The target was a pentraxin family member from Poeciliinae, a group of livebearing fishes.

Target sequence: YQMLLLLLLVASCAAIPQNLQGKMFTFPEQTNTAHVRLTTSRQNFNAVTVCFRFFTDLSREYSLFSLAVPSVYNGFLFYKSLNSFDVCVRNTCPKFEGLDFKLNKWHSVCGTWEAASGLAQLWLNGQPSSRKPASKSNINGSIIIALGQDQDSHGGAFDAKQSFVGMMSDLHMWDYRLSPCEIREYATEFGYAKGNVLNWNSLEFQTTGTVLIENNLKNCQ

Starting minibinder, 89 residues: GDDDEADEIVEAFDWDFLASPPFLRFPAGKLKMALREFLRSDDEEERERLRKRMRNQLESMRAQLKEQAEEEDQERFERFMERMLELIQ

Predicted complex (target, then binder):
């Protein structure tokens, strides 16, 4: 069967880890299809830290990082509302207002959560917010992680009005809460962070739709 | 369709009940928006996408309520869900 062999070849090439040092993802258009799916073998979390950098001129709401499990589609979500960043943990979405976010600037963002305290916290450019109640329940199940789209199903049901347009880089994920010093170091340093769940320098990902991998704009070449 | 009629239908659901638990507030807001878009749309592909999204959200809400809510609230949600599924079928 010629068709079976072709399907096997496509499947075997889909998930090779890559070093994206010096690179960024570019999401140039508003769509309900364009996203980056990230893969990890980790599926159960009693704590999470996710850090990344992003740049956008969007004045509307959008999804940056969406982690879904079969029973809870907003397992861990970075969502930008008009006047806040929202960090959802198992669909509970504390809002972090009053942060120094500006259009057309690179920002670093870290979101932390621990089930033991139930508290979530957002850090923008190394500056902390208040710690706020989210969920005391673990994030368990077969996870799907999407950049640039909000999951309203397990792996899909995207809404173009919530899609990210802009650039993202330096994404890392840990299964523990980073210390304040580690988060400040991430905000002021490049290339030193190494997530033990997702690591930008060895990232397993697949793009769908119009998503470009380009040299990071801080490169002068 | 008639935007006033769609808004009346949407507001006939008890959104305050649905949004009262913190873990349902965000999904409830998205569900309400999806229902309004569904009732205003005459594009069958868009309607089917929205129908599937609403079913998925209702199933996810049901699962969380089973974990975290009293039986009375679970039964009240089942009635909410049944009424919405009949409307969008």
């Amino acid at each position: 069967y010629q068709m079976l062999l072709l399907l096997l070849l496509v499947a075997s090439c889909a998930a090779i880890p890559q070093n994206l040092q010096g690179k960024m993802f570019t999401f140039p258009e508003q769509t309900n299809t364009a996203h980056v799916r990230l893969t990890t073998s980790r599926q159960n979390f009693n704590a999470v830290t996710v850090c990344f950098r992003f740049f956008t001129d969007l004045s509307r709401e959008y999804s940056l990082f969406s982690l879904a499990v079969p029973s809870v589609y907003n397992g861990f979500l970075f969502y930008k509302s008009l006047n806040s960043f929202d960090v959802c943990v198992r669909n509970t979405c504390p809002k972090f207002e009053g942060l120094d976010f500006k259009l057309n600037k690179w920002h670093s963002v870290c979101g932390t959560w621990e089930a033991a305290s139930g508290l979530a916290q957002l850090w923008l450019n190394g500056q902390p917010s208040s710690r706020k109640p989210a969920s005391k329940s673990n994030i368990n199940g077969s996870i799907i992680i999407a950049l640039g789209q909000d999951q309203d199903s397990h792996g899909g049901a995207f809404d173009a009005k919530q899609s990210f347009v802009g650039m993202m880089s330096d994404l890392h994920m840990w299964d523990y809460r980073l210390s304040p010093c580690e988060i400040r170091e991430y905000a002021t340093e490049f290339g030193y962070a190494k997530g033990n769940v997702l690591n930008w320098n060895s990232l397993e990902f697949q793009t769908t739709g119009t998503v470009l991998i380009e040299n990071n704009l801080k490169n002068c070449q | 369709g008639d935007d006033d009629e769609a808004d009346e239908i949407v507001e006939a659901f008890d959104w305050d009940f649905l949004a009262s638990p913190p873990f349902l507030r965000f999904p409830a807001g998205k569900l309400k928006m999806a229902l309004r878009e569904f009732l205003r749309s005459d594009d069958e592909e868009e309607r089917e996408r929205l129908r599937k999204r609403m079913r998925n959200q209702l199933e996810s809400m049901r699962a969380q309520l089973k974990e975290q809510a009293e039986e009375e609230d679970q039964e009240r949600f089942e009635r909410f869900m049944e009424r919405m599924l009949e409307l969008i079928q």

The site lay mostly on target loops beside the strand residues L77, Y79 and C88. It included the target's S71–N74 and R90–C93 segments and an acidic stretch containing D150, D152 and D159. All structures and binding outcomes described here were computed, not measured.

Each variant was made from the baseline, the best design at that point, and compared with it. Every change was to the binder.

## Variant 1: positions 60, 64, 84

The first variant was S60->A/Q64->E/M84->L. On binder helix 4, S60 hydrogen-bonded to the target's S71 backbone, and Q64 to its R90 backbone and N91; M84 on helix 5 had no stable contact. Computed binding went down, and the baseline stayed. The variant could not be placed reliably, perhaps because those hydrogen bonds were disturbed.

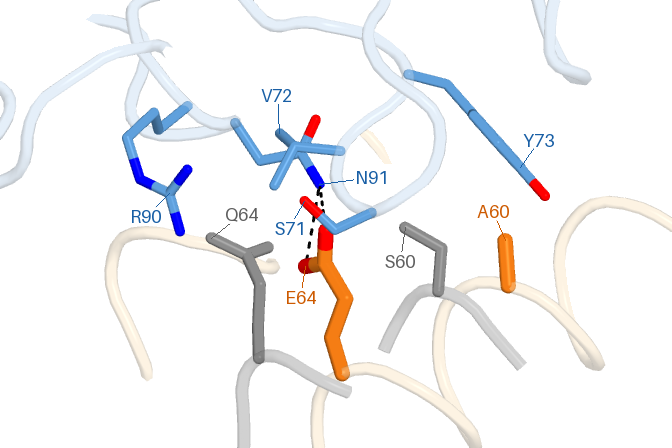
Q64->E and S60->A near target S71, R90 and N91, with old side chains gray, new ones orange and target residues blue. The close-ups each come from a single predicted structure, whose polar contacts are dashed; only those that persist from model to model count as bonds in the text.

## Variant 2: positions 23, 49

F23->Y/R49->H changed a loop residue whose backbone bonded to target T92 and a helix 4 residue that grazed target N32. The pair scored above the baseline and was kept. Y23 retained the backbone bond, while H49 lay against target A157 and hydrogen-bonded to the F158 backbone, replacing binder R53 there. This may explain the gain, though neither change was isolated.

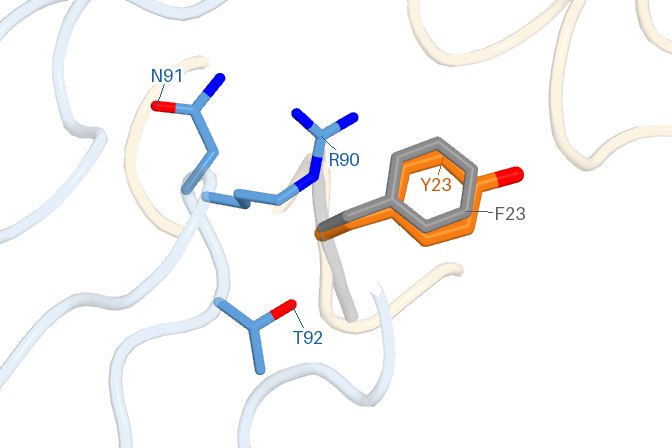
F23->Y beside target R90, N91 and T92.

## Variant 3: positions 23, 49, 56

Y23->F/H49->R/N56->A reversed both changes and shortened N56, which rested against target Y73 and S153 from helix 4. This was a far poorer predicted binder and was dropped. With its placement uncertain, the loss could not be traced to particular contacts.

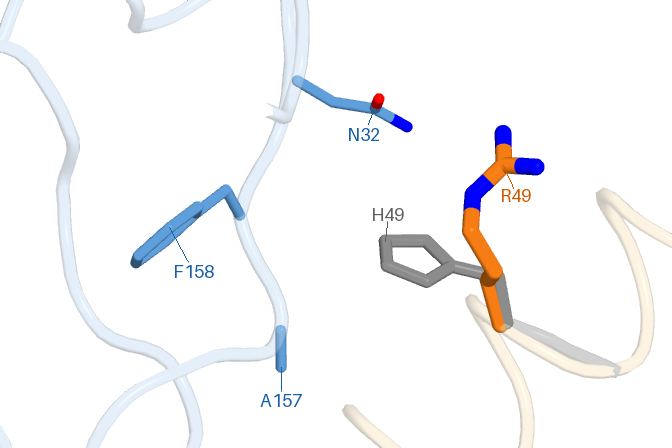
H49->R, overlaid on the earlier pose, near target N32, A157 and F158.

## Variant 4: position 27

P27->I replaced a helix 3 proline touching target N91. Computed binding went up sharply, giving a new baseline. I27 touched the same residue, and modest shifts around target D152 and F158 did not clearly explain the gain. Isoleucine may have steadied the helix by restoring the backbone NH that proline lacks.

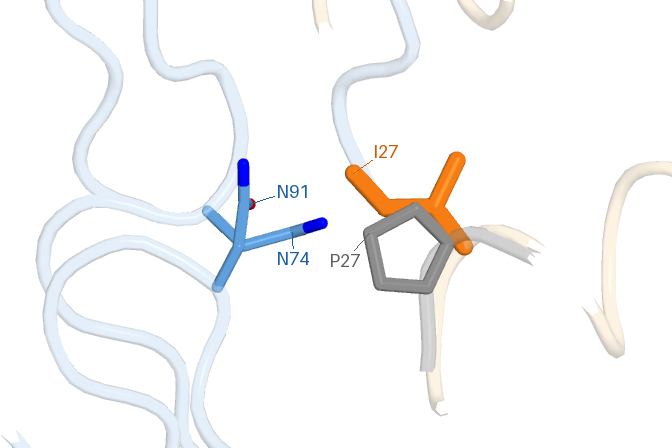
P27->I beside target N74 and N91.

## Variant 5: positions 26, 30

F26->Y/K30->F altered helix 3, where F26 nestled among target N74, L77, Y79, C88 and C93, and K30 formed salt bridges with target D150 and D152. It scored far below the baseline and was discarded. No dependable binding mode emerged. Burying a hydroxyl or removing the aspartates' charge partner could each have been responsible.

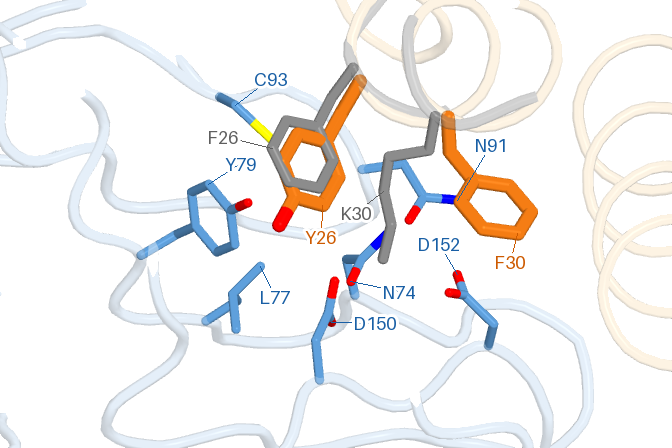
F26->Y/K30->F, overlaid on the earlier pose, near target L77, Y79, D150 and D152.

## Variant 6: positions 30, 53

K30->H/R53->V replaced that lysine and a helix 4 arginine paired with target D159. The changes were expected to hurt greatly and were not kept. The binder's position became uncertain, plausibly because valine and a mostly neutral histidine could not complement the acidic loop.

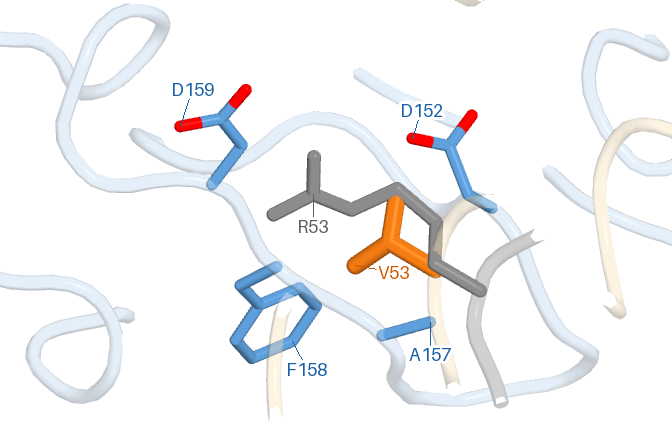
R53->V near target D152, A157, F158 and D159.

## Variant 7: positions 30, 64

K30->I/Q64->R exchanged the lysine facing the target aspartates and the glutamine bonded to target R90 and N91. Computed binding went down steeply, leaving the baseline unchanged. No trustworthy complex was predicted. Isoleucine cannot form salt bridges, and the new arginine may have been repelled by target R90.

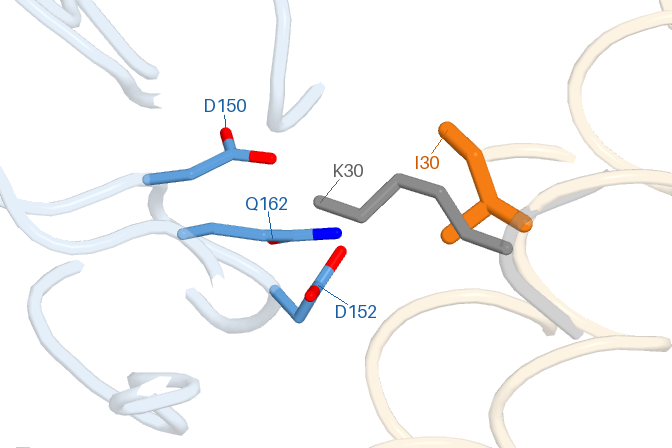
K30->I, overlaid on the earlier pose, near target D150, D152 and Q162.

## Variant 8: position 57

Q57->H changed a helix 4 glutamine hydrogen-bonded to target D152. The variant scored below the baseline and was set aside. H57 still touched D152 but without that bond, and binder R53 and S60 lost their bonds to the target backbone. These losses probably accounted for the decline.

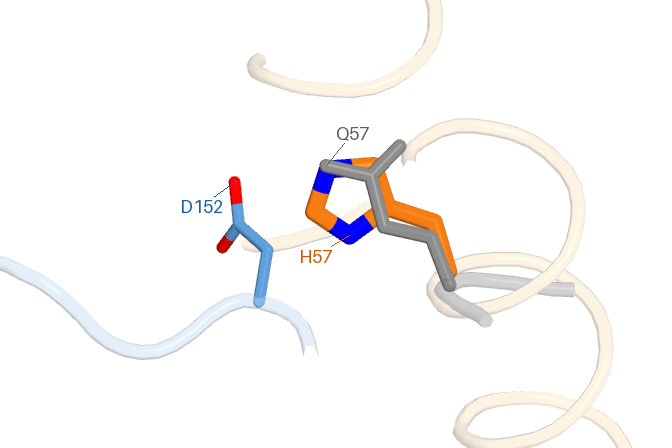
Q57->H beside target D152.

## Variant 9: positions 23, 26, 56

Before Y23->H/F26->Y/N56->V, Y23 brushed target N91 and T92, F26 covered the target's strand patch, and N56 met target Y73 and S153. The result, a much poorer predicted binder, was rejected. It had no well-defined placement, like variant 5, which cast suspicion on their shared F26->Y without proving it responsible.

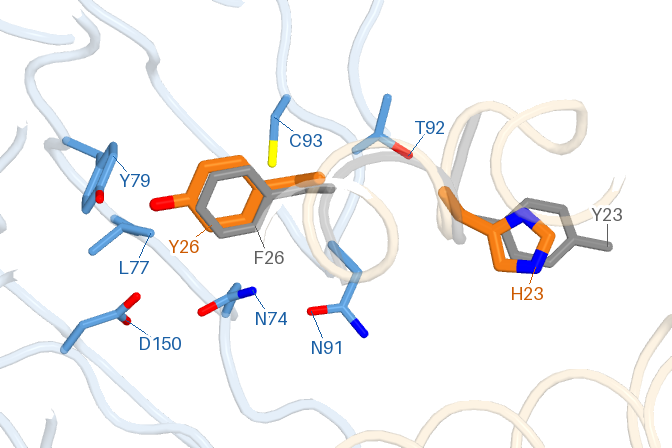
F26->Y and Y23->H near target L77, Y79, T92 and C93.

## Variant 10: positions 33, 68

M33->R/Q68->N changed residues on helices 3 and 4, neither in consistent contact with the target. The pair was expected to help and entered the baseline. R33 formed a salt bridge with target E61, while N68 remained unengaged. The new charge pair was the likelier cause, although binder R53 also regained a salt bridge to target D152.

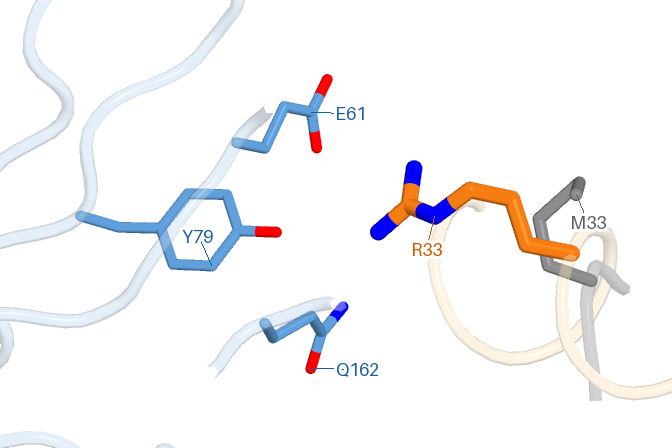
M33->R near target E61, Y79 and Q162.

## Variant 11: positions 29, 57, 81

In G29->K/Q57->H/M81->R, only Q57 had a steady partner, target D152; G29 sat on helix 3 and M81 on helix 5. Computed binding went up, and all three were carried forward. K29 paired with target E61 despite the nearby target K95, H57 touched D152, and R81 made no lasting contact. Binder K30 and S60 also gained hydrogen bonds. Since Q57->H alone had been unfavorable, K29 was the most plausible contributor.

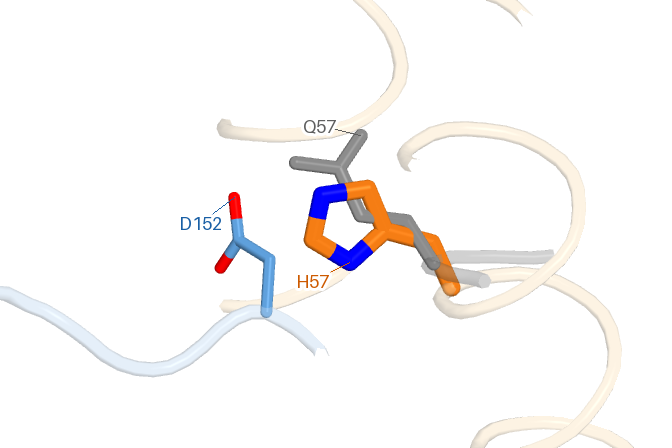
Q57->H next to target D152.

## Variant 12: positions 56, 70

N56->G/E70->T removed an asparagine now bonded to the target's D152 backbone and a loop glutamate with no regular partner. The variant scored level with the baseline, which was retained. G56 only skimmed the target, but a new hydrogen bond from binder E59 to target Y73 may have compensated.

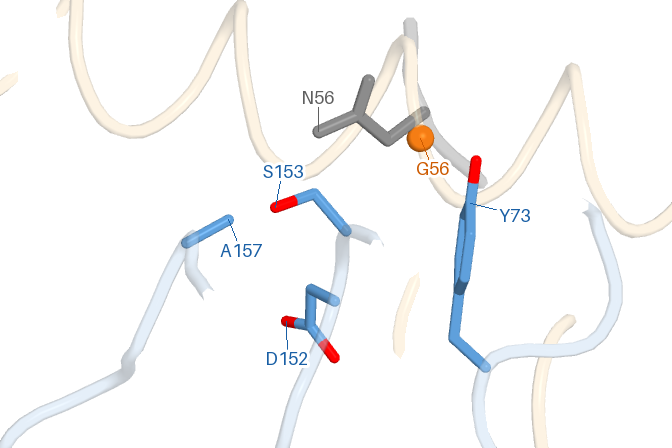
N56->G near target Y73, D152 and S153.

## Variant 13: position 56

N56->A alone replaced the same partner of the target's D152 backbone. Computed binding was essentially unchanged, and the baseline stood. A56 rested against target S153. The asparagine thus seemed dispensable here, whatever its role in variant 3.

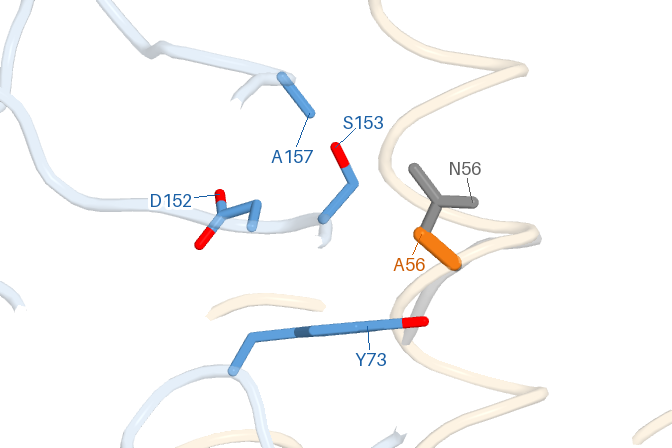
N56->A near target Y73, D152 and S153.

## Variant 14: positions 27, 49, 57

I27->P/H49->R/H57->Q restored starting residues at positions touching target N91, A157 and D152, respectively. It scored far below the baseline and was dropped. P27 still met N91 and Q57 recovered its hydrogen bond, but R49 lost the histidine's hold on target A157 and F158. Variant 4 pointed to proline as a major cause, with R49 possibly adding to it.

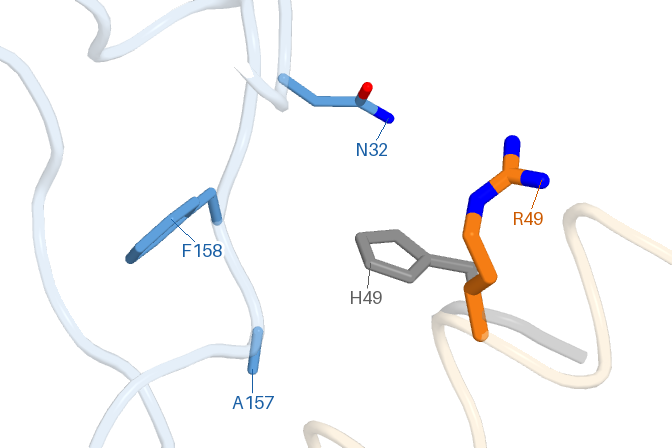
H49->R near target N32, A157 and F158.

## Variant 15: positions 23, 30, 33

Y23->F/K30->R/R33->N changed the tyrosine grazing target R90–T92, the lysine engaging target N74, D150 and D152, and the arginine paired with target E61. Together they were expected to hurt substantially, and none was kept. F23 stayed peripheral, R30 held both aspartates but not N74, and N33 lost E61. Either missing interaction could have mattered.

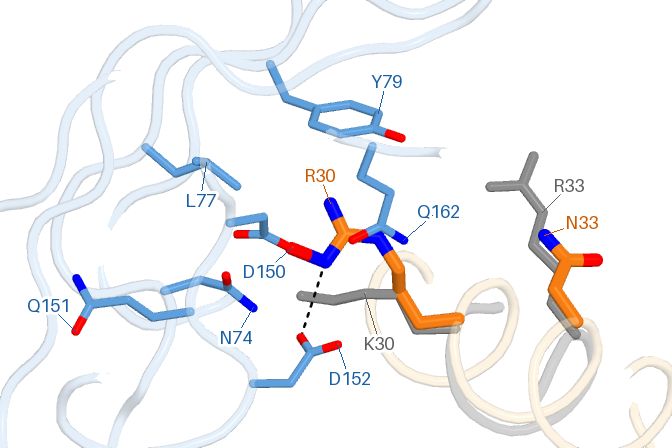
K30->R/R33->N near target N74, Y79, D150 and D152.

## Variant 16: positions 49, 60

H49->T/S60->V replaced the histidine bonded to target F158 and the serine bonded to target S71 and N91. This was a poorer predicted binder, so the baseline remained. T49 disengaged, and V60 leaned on target Y73 and N91 without hydrogen bonds. New links from binder P22 and R25 to target C93, and from R25 to target D86, apparently fell short of compensating.

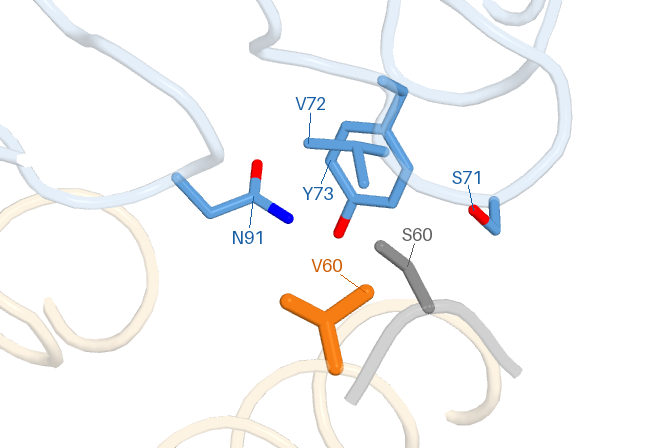
S60->V among target S71, V72, Y73 and N91.

## Variant 17: positions 30, 33

K30->R/R33->I again changed the partners of the target's aspartates and E61. Computed binding went far down, and the variant was discarded. R30 kept its salt bridges without bonding to target N74, and I33 found no partner. The resemblance to variant 15 suggested that lysine's fit, the E61 bridge or both were important.

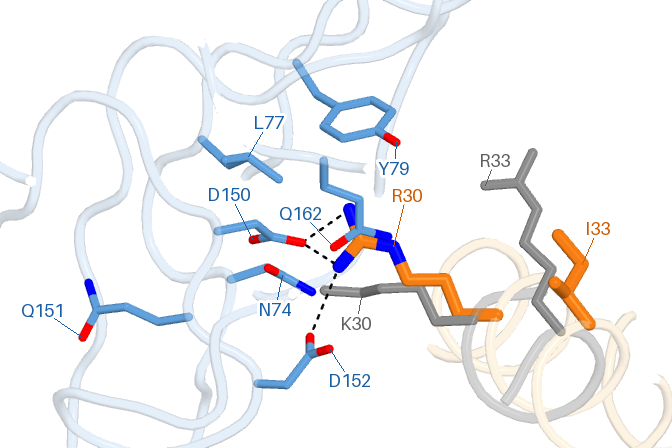
K30->R/R33->I near target N74, Y79, D150 and D152.

## The resulting design and the site's preferences

The best design was variant 11, a far better predicted binder than the start, with a confidently modelled interface. It carried F23->Y/P27->I/G29->K/M33->R/R49->H/Q57->H/Q68->N/M81->R.

Final sequence: GDDDEADEIVEAFDWDFLASPPYLRFIAKKLKRALREFLRSDDEEEREHLRKRMRNHLESMRAQLKENAEEEDQERFERFRERMLELIQ

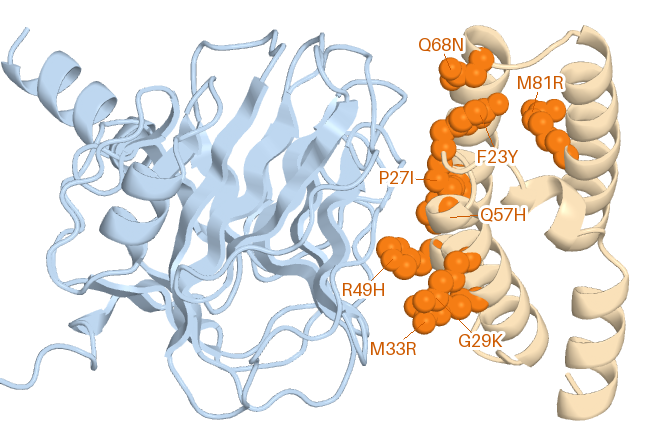
The final complex, with the target pale blue, the binder pale orange and side chains differing from the start as orange spheres.

On binder helix 3, the predictions favored phenylalanine at 26 against the target's strand patch and isoleucine over proline at 27, the one gain isolated by a single change. They also favored positive side chains facing the target's acids: lysine at 30 for D150 and D152, arginine at 53 for D152 and D159, and lysine at 29 with arginine at 33 for E61.

On helix 4, the preferred designs offered hydrogen bonds to the target's loop backbones through histidine at 49, serine at 60 and glutamine at 64, while position 56 tolerated small residues in the final design. Although most evidence came from combined changes, the predictions argued against proline at 27, tyrosine at 26, uncharged residues at 33 or 53, nonpolar residues at 60, and replacing lysine at 30, even with arginine.